# Reshaping a minibinder for a bacterial GST N-terminal domain

The binder covers a patch of loops and adjoining helix on a bacterial GST N-terminal domain-containing protein. This surface offers aromatic and other nonpolar side chains, exposed backbone for hydrogen bonding, and a positively charged lysine.

Target sequence: MLELYANAGCPYCQKVLKKLSELQIDFIWRSHDFMAGEKSWGFKIGGKTQVPLLLDQQKGVVMYESDSILEYLDEKYS

Starting binder, 73 residues: SLRERYRKMFASVGGKRMAKIGEDVLKVMDLSDKELEREIRKILDKHRIPEEDHEAHINFLMSAARMYKKLNQ

Predicted starting complex, target first:
């Protein structure tokens, strides 16, 4: 199951959400609090306070950067 | 401080480019909504944000600025 650490106001998270919807991929939305900083679960997993963050447990992938995530989804799940 | 919290918040969105955009926006966050939107468009052009991405960035930055002003009252 894919997990996306994201916030609805984030423009780059919106791009990834749209791609997941277009590909009809079920996933877990992990809400990111912009004010949490290093207390965020995304930071504990990926090492940065940045969103979007994609976690693909089945493939062992932890990935930042919306453009890279979009390419990854197209390559592996389209 | 509230400004430092917002600086860190901008750095958490999408990466280094939004952090730099955020530094410029922090300088003008107290402007009226009309003036602020005009300044934000200039900032987005400065950082070469494609026109197709402007609306989402403006919505985010205006929302952030409105909340900043509310919390700063």
């Amino acid at each position: 199951m894919l997990e996306l650490y994201a916030n609805a106001g984030c423009p780059y998270c919106q791009k990834v959400l749209k791609k997941l919807s277009e590909l009809q991929i079920d996933f877990i939305w992990r809400s990111h609090d912009f004010m949490a900083g290093e207390k965020s679960w995304g930071f504990k997993i990926g090492g940065k306070t940045q969103v979007p963050l994609l976690l693909d447990q089945q493939k062992g992938v932890v990935m930042y950067e919306s453009d890279s995530i979009l390419e990854y989804l197209d390559e592996k799940y389209s | 401080s509230l400004r430092e919290r917002y600086r860190k918040m901008f750095a958490s969105v999408g990466g280094k480019r939004m952090a730099k955009i955020g530094e410029d926006v922090l300088k003008v966050m107290d402007l009226s909504d009309k003036e602020l939107e005009r300044e934000i468009r200039k900032i987005l052009d400065k950082h070469r944000i494609p026109e197709e991405d402007h609306e989402a960035h403006i919505n985010f930055l205006m929302s952030a600025a409105r909340m900043y002003k509310k919390l700063n009252q």

The target's Cys10, Pro11, Tyr12, Phe34 and Met35 supply most of the packing surface, Val51 the backbone, and Lys15 the charge. All structures and binding changes here are computational predictions, not observations. Each variant makes two substitutions in the running best, initially the starting binder.

## Variant 1

Problem: Binder Val13, in a loop, rests against target Cys10, Tyr12 and Phe34, while Ile58 in helix 4 makes no steady contact. Should V13M/I58F go into affinity maturation?

Solution: No; the pair is predicted to undermine binding. No reliable bound arrangement emerges. Methionine may be too long for this loop site, though either substitution could be responsible.

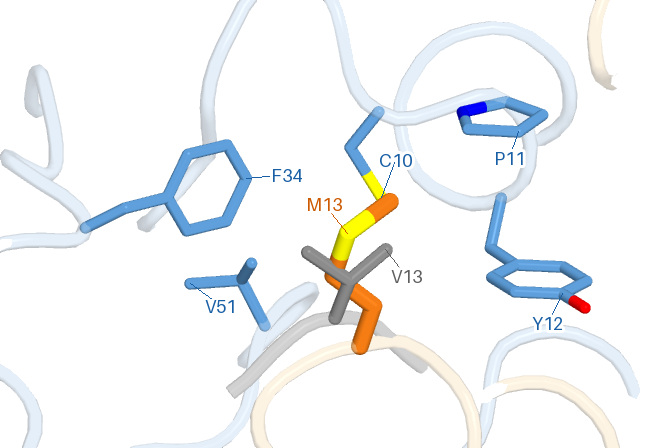
V13M near target Cys10, Tyr12 and Phe34, with the old side chain gray, the new one orange and target residues blue. The close-ups each come from a single predicted structure, whose polar contacts are dashed; the text goes by what most predictions agree on, which may be fewer bonds.

## Variant 2

Problem: Binder Met9 in helix 1 lies against target Phe34 and Met35, and loop residue Gly15 grazes target Gln50. True or false: M9Y/G15Q binds less tightly than the running best.

Solution: True; predicted binding is far weaker, and the new contacts are uncertain. A rigid ring may fit worse than pliable methionine, or the loop may need glycine's flexibility.

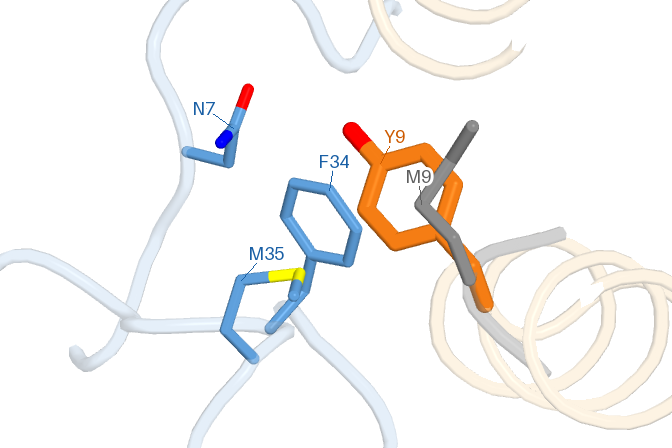
M9Y beside target Phe34 and Met35.

## Variant 3

Problem: Binder Ser12 in helix 1 touches target Thr49 and shares a backbone hydrogen bond with target Val51. Binder Phe60 in helix 4 covers target Pro11 and Phe34. Tighter or looser after S12L/F60Y?

Solution: Much looser, the model predicts, with no dependable placement. Leucine may crowd serine's site, or tyrosine may bury an unpartnered hydroxyl.

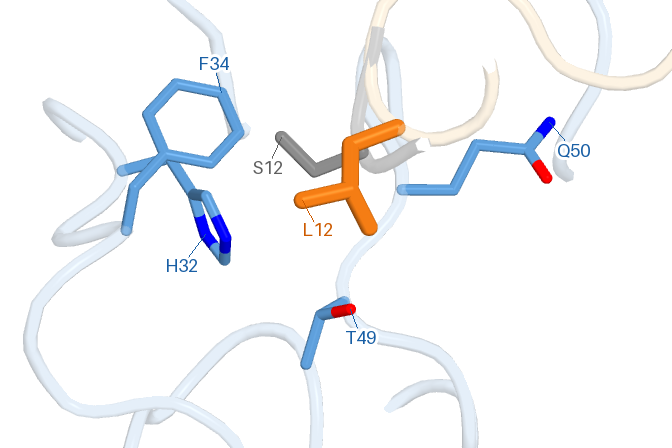
S12L among target His32, Phe34 and Thr49.

## Variant 4

Problem: Binder Val13 meets target Cys10, Tyr12 and Phe34. Binder His57 in helix 4 touches target Pro11 and hydrogen-bonds to Tyr12. Should V13L/H57Y be carried forward?

Solution: No; expected binding falls sharply, and the docking is unresolved. Enlarging two neighbors of target Tyr12 may crowd it and disrupt histidine's hydrogen bond.

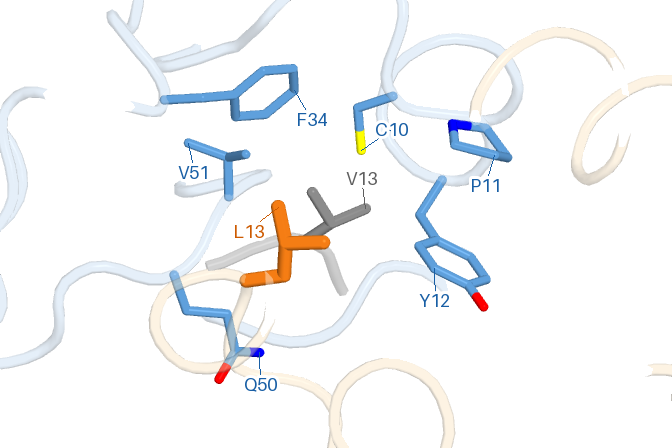
V13L overlaid on the earlier pose, near target Cys10, Tyr12 and Phe34.

## Variant 5

Problem: S12V/F60M replaces the serine beside target Thr49 and the ring over target Pro11 and Phe34. True or false: this weakens binding.

Solution: True, by a wide predicted margin. The contacts cannot be assigned, but branched valine may fit poorly, and methionine lacks phenylalanine's flat packing face.

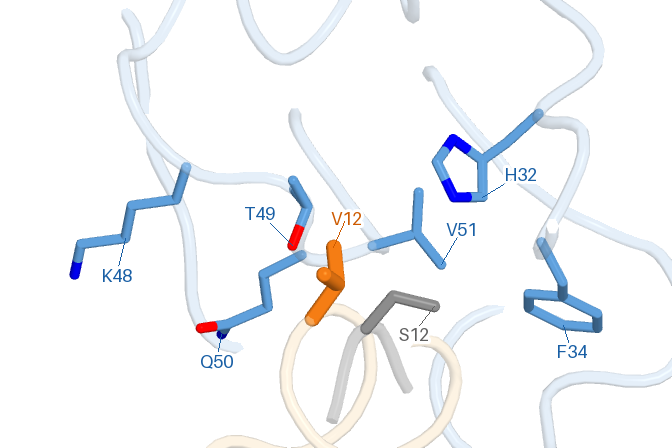
S12V overlaid on the earlier pose, near target His32, Thr49 and Val51.

## Variant 6

Problem: Binder Arg5 in helix 1 only brushes target Met35, whereas binder Phe60 sits on target Pro11 and Phe34. Tighter or looser after R5V/F60N?

Solution: Far looser in the model, which settles on no clear complex. Small, polar asparagine plausibly leaves the nonpolar patch uncovered, although its effect is not isolated.

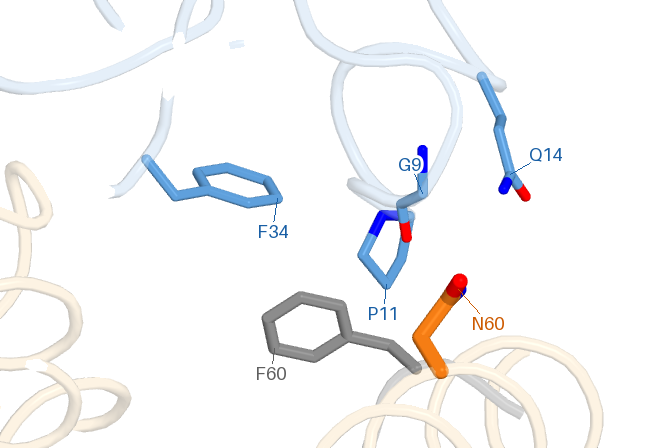
F60N overlaid on the earlier pose, near target Pro11 and Phe34.

## Variant 7

Problem: Binder Tyr6 in helix 1 leans on target Met35, and loop residue Gly14 bonds backbone to backbone with target Val51. Is Y6W/G14K worth keeping?

Solution: No; computed binding drops steeply, without a trustworthy geometry. A side chain at position 14 may obstruct the backbones' close approach, and tryptophan adds bulk too.

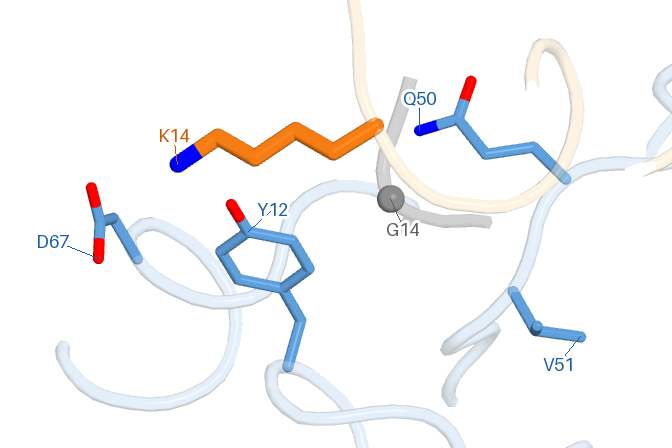
G14K near target Tyr12, Gln50 and Val51.

## Variant 8

Problem: Binder Gly14 and His57 hydrogen-bond to target Val51 and Tyr12, respectively. True or false: G14H/H57M binds less tightly than the running best.

Solution: True; it is predicted to bind far less tightly, and its position is uncertain. Both bonds may suffer, since histidine adds bulk to the loop and methionine hydrogen-bonds poorly.

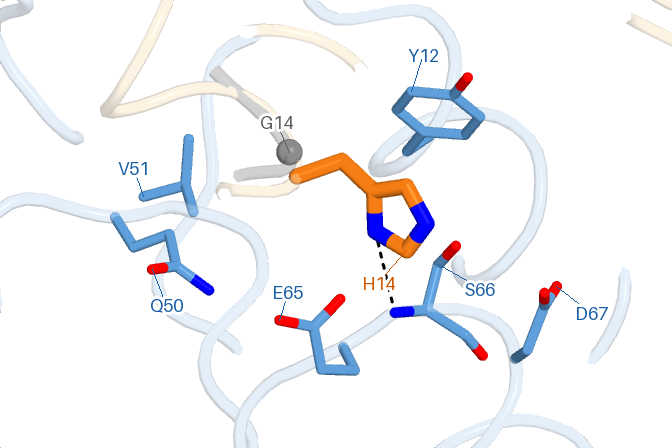
G14H near target Tyr12, Gln50 and Val51.

## Variant 9

Problem: Binder Arg5 skims target Met35, and binder Val13 nestles among target Cys10, Tyr12 and Phe34. Tighter or looser after R5K/V13F?

Solution: Predicted binding is much looser, with no credible docking. Lysine preserves the charge, so crowding by phenylalanine seems the likelier cause.

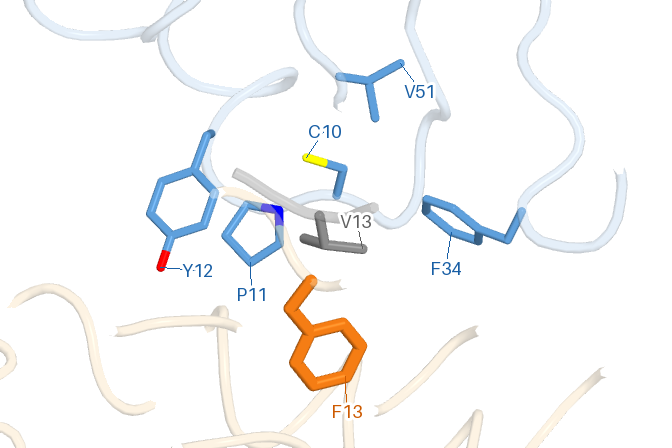
V13F overlaid on the earlier pose, near target Cys10, Tyr12 and Phe34.

## Variant 10

Problem: Binder Met9 and Val13 both touch target Phe34 and its nonpolar surroundings. Should M9K/V13N enter affinity maturation?

Solution: No; it is expected to undermine binding severely. The interface is unresolved, but burying charged or polar groups here probably costs favorable interactions with water.

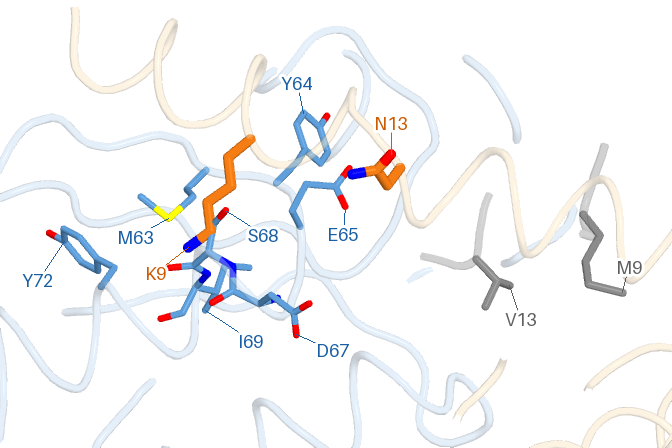
M9K/V13N overlaid on the earlier pose, with target Tyr64, Glu65 and Asp67.

## Variant 11

Problem: Binder Val13 contacts target Cys10, Tyr12 and Phe34, while Arg17 in binder helix 2 has no steady target partner. True or false: V13A/R17E weakens binding.

Solution: False; predicted binding is far tighter, and this becomes the running best. Ala13 still touches target Cys10 and Phe34, while Glu17 lies against target Tyr12 and hydrogen-bonds to it. Binder Met18 and Phe60 reach target Pro11 and Gly9, respectively, though binder Ser12 and His57 lose their packing against Thr49 and Tyr12. Alanine may let the binder settle while glutamate secures the tyrosine, but their contributions cannot be separated.

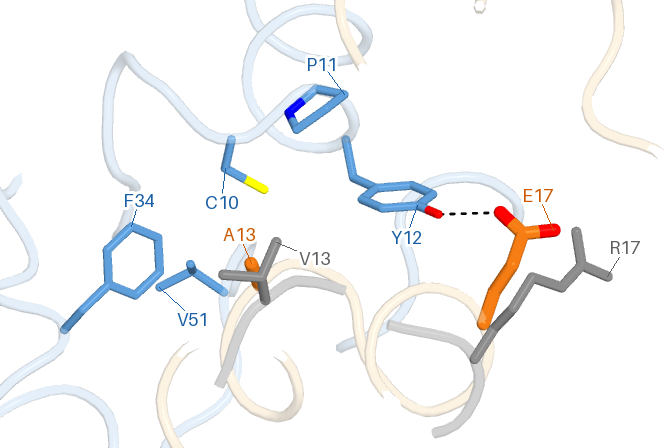
V13A/R17E beside target Cys10, Tyr12 and Phe34.

## Variant 12

Problem: Binder Met18 in helix 2 spans target Pro11 and Tyr12, and Ala56 in helix 4 abuts the same proline. Tighter or looser after M18I/A56H?

Solution: Far looser by prediction, with no well-defined complex. Histidine may not fit alanine's space, and isoleucine may lack methionine's reach.

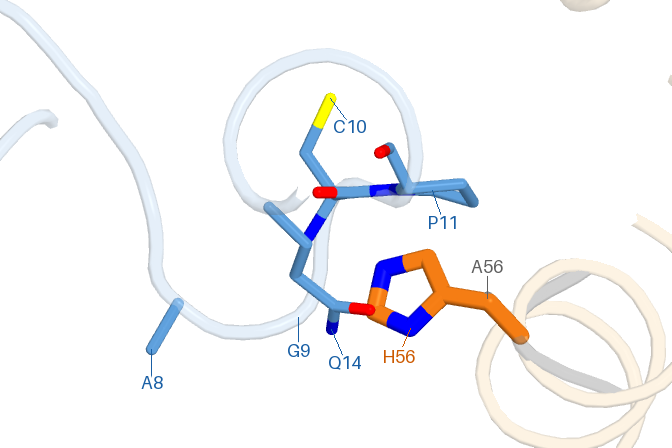
A56H overlaid on the earlier pose, near target Gly9, Pro11 and Gln14.

## Variant 13

Problem: Binder Arg5 lightly touches target Met35, and Ile21 in helix 2 just reaches target Tyr12. Should R5K/I21Q be carried forward?

Solution: Yes; modelled binding improves, making this the running best. Gln21 hydrogen-bonds to target Tyr12, while Lys5 remains marginal. Binder Ser12 gains packing against target Phe34, and binder His57 regains it against Tyr12. The new hydrogen bond is a plausible cause, though it is not tested alone.

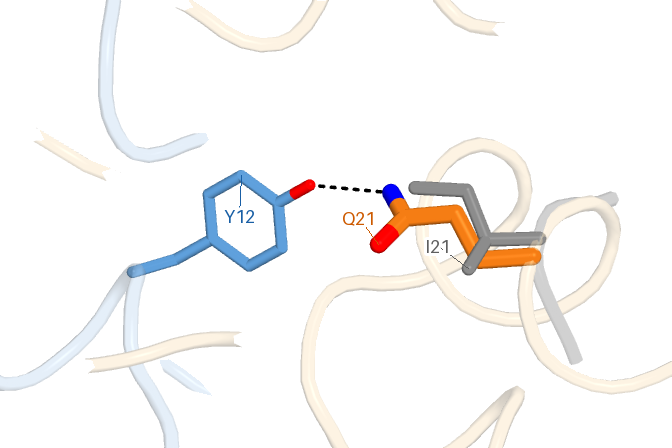
I21Q beside target Tyr12.

## Variant 14

Problem: Binder Met9 covers target Phe34 and Met35, and Asp53 in helix 4 forms a salt bridge with target Lys15. True or false: M9W/D53Y binds less tightly.

Solution: True; the computed loss is large, and the placement unreliable. Tyrosine cannot supply aspartate's charge, and tryptophan may overfill methionine's site.

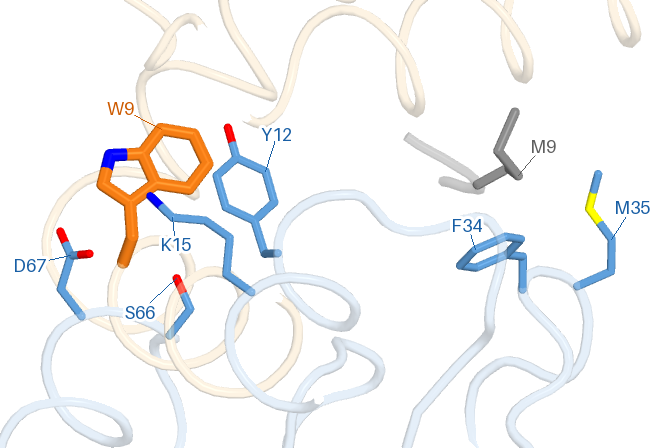
M9W overlaid on the earlier pose, with target Lys15, Phe34 and Met35.

## Variant 15

Problem: Binder Ser12 now touches target Phe34 and hydrogen-bonds to His32 and the backbones of Thr49 and Val51. Binder Met18 rests on target Pro11 and Tyr12. Tighter or looser after S12T/M18F?

Solution: Much looser in the prediction, leaving the contacts unclear. Threonine keeps a hydroxyl, but its extra methyl, or phenylalanine's ring, may disturb a close fit.

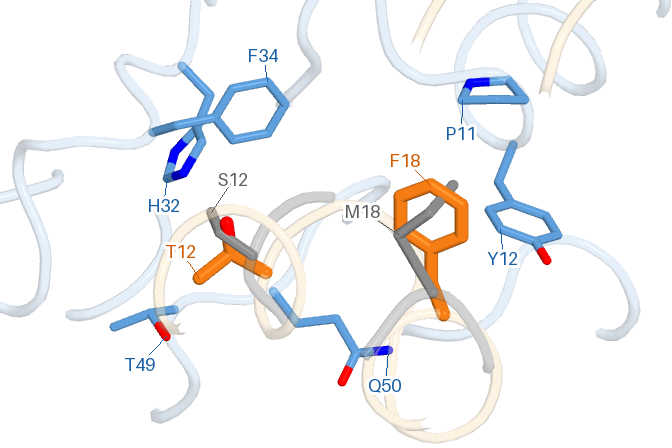
S12T/M18F near target Pro11, Tyr12, His32 and Thr49.

## Variant 16

Problem: Neither binder Val28 in helix 2 nor Leu71 in helix 4 steadily contacts the target. Does V28A/L71E belong in affinity maturation?

Solution: Yes; it is predicted to boost binding and becomes the running best. Neither new residue engages the target, though binder Lys5 now settles against target Met35. The contacts do not clearly explain the gain, which may be indirect.

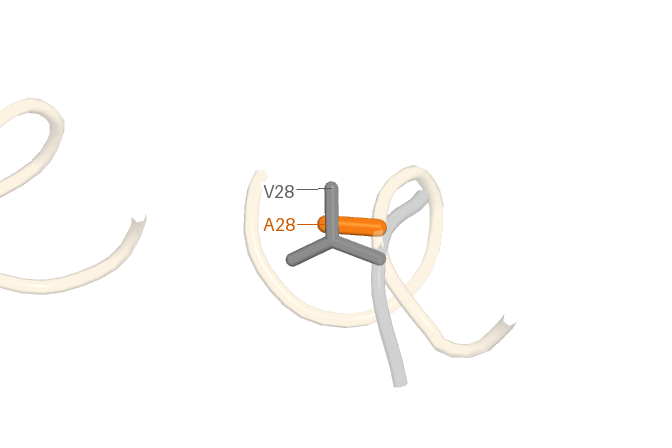
V28A, with no target residue close enough to draw.

## Variant 17

Problem: Binder Ser12 hydrogen-bonds to target His32, Thr49 and Val51, and binder Ala13 touches target Cys10 and Phe34. True or false: S12Q/A13V weakens binding.

Solution: True, according to the model. Gln12 keeps the bonds to target His32 and Val51 but exchanges the Thr49 backbone for that of Phe34. Val13 adds contact with target Tyr12, while binder Met9 loses target Met35. The larger pair may displace helix 1.

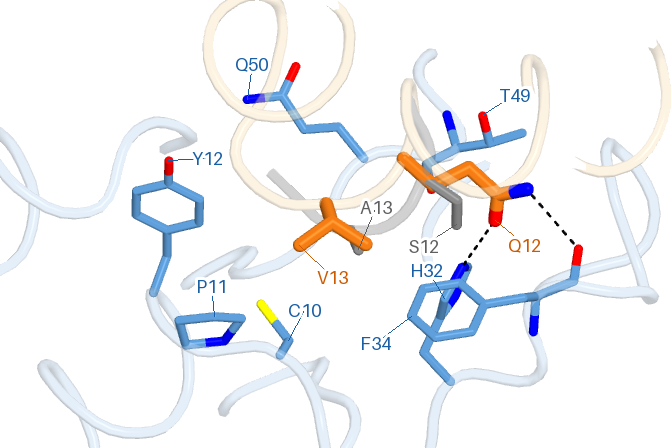
S12Q/A13V among target Tyr12, His32, Phe34 and Thr49.

## Variant 18

Problem: Binder Ala13 sits against target Cys10 and Phe34, while Leu61 in helix 4 makes no lasting target contact. Tighter or looser after A13V/L61F?

Solution: Far looser, as computed. Val13 keeps alanine's partners and Phe61 gains none, but binder Ser12 loses its packing on target Phe34 and its bonds to His32 and Thr49. Valine may dislodge its neighbor, or phenylalanine may shift the binder's helices.

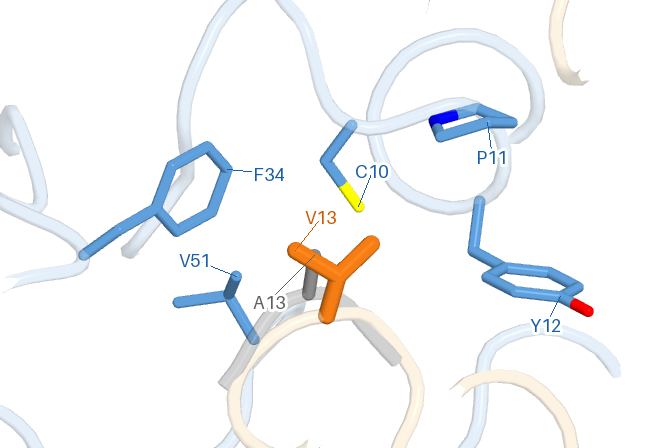
A13V near target Cys10, Tyr12 and Phe34.

## What this target wants

The overall best is variant 16, which carries R5K/V13A/R17E/I21Q/V28A/L71E and is predicted to bind far more tightly than the start.

Final sequence: SLREKYRKMFASAGGKEMAKQGEDVLKAMDLSDKELEREIRKILDKHRIPEEDHEAHINFLMSAARMYKKENQ

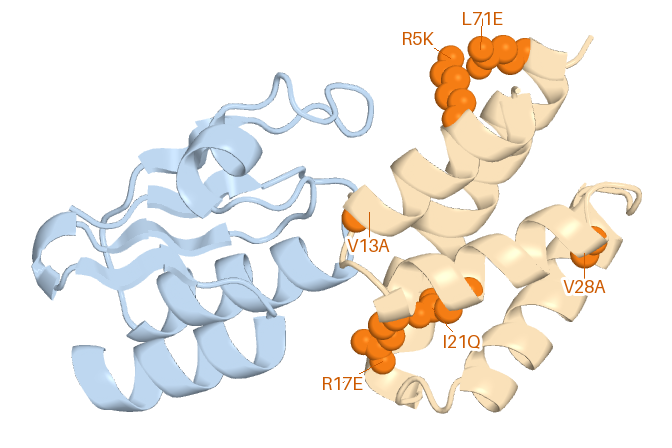
The final complex, with the target pale blue, the binder pale orange and side chains that differ from the start as orange spheres.

The predictions favor small residues at binder positions 12 to 14: serine to hydrogen-bond with target His32 and Thr49, alanine against Cys10 and Phe34, and glycine beside the Val51 backbone. They also favor polar partners for target Tyr12, supplied by binder Glu17, Gln21 and His57.

Nonpolar packing comes from binder Met9, Met18, Ala56 and Phe60, which together cover target Pro11, Tyr12, Phe34 and Met35. Acidic binder Asp53 pairs with target Lys15.

The predictions disfavor enlarging positions 12 to 14, exchanging the interface methionines for rings, and replacing binder Asp53, Ala56, His57 or Phe60. Because every substitution comes paired with another, these preferences for single positions remain inferences.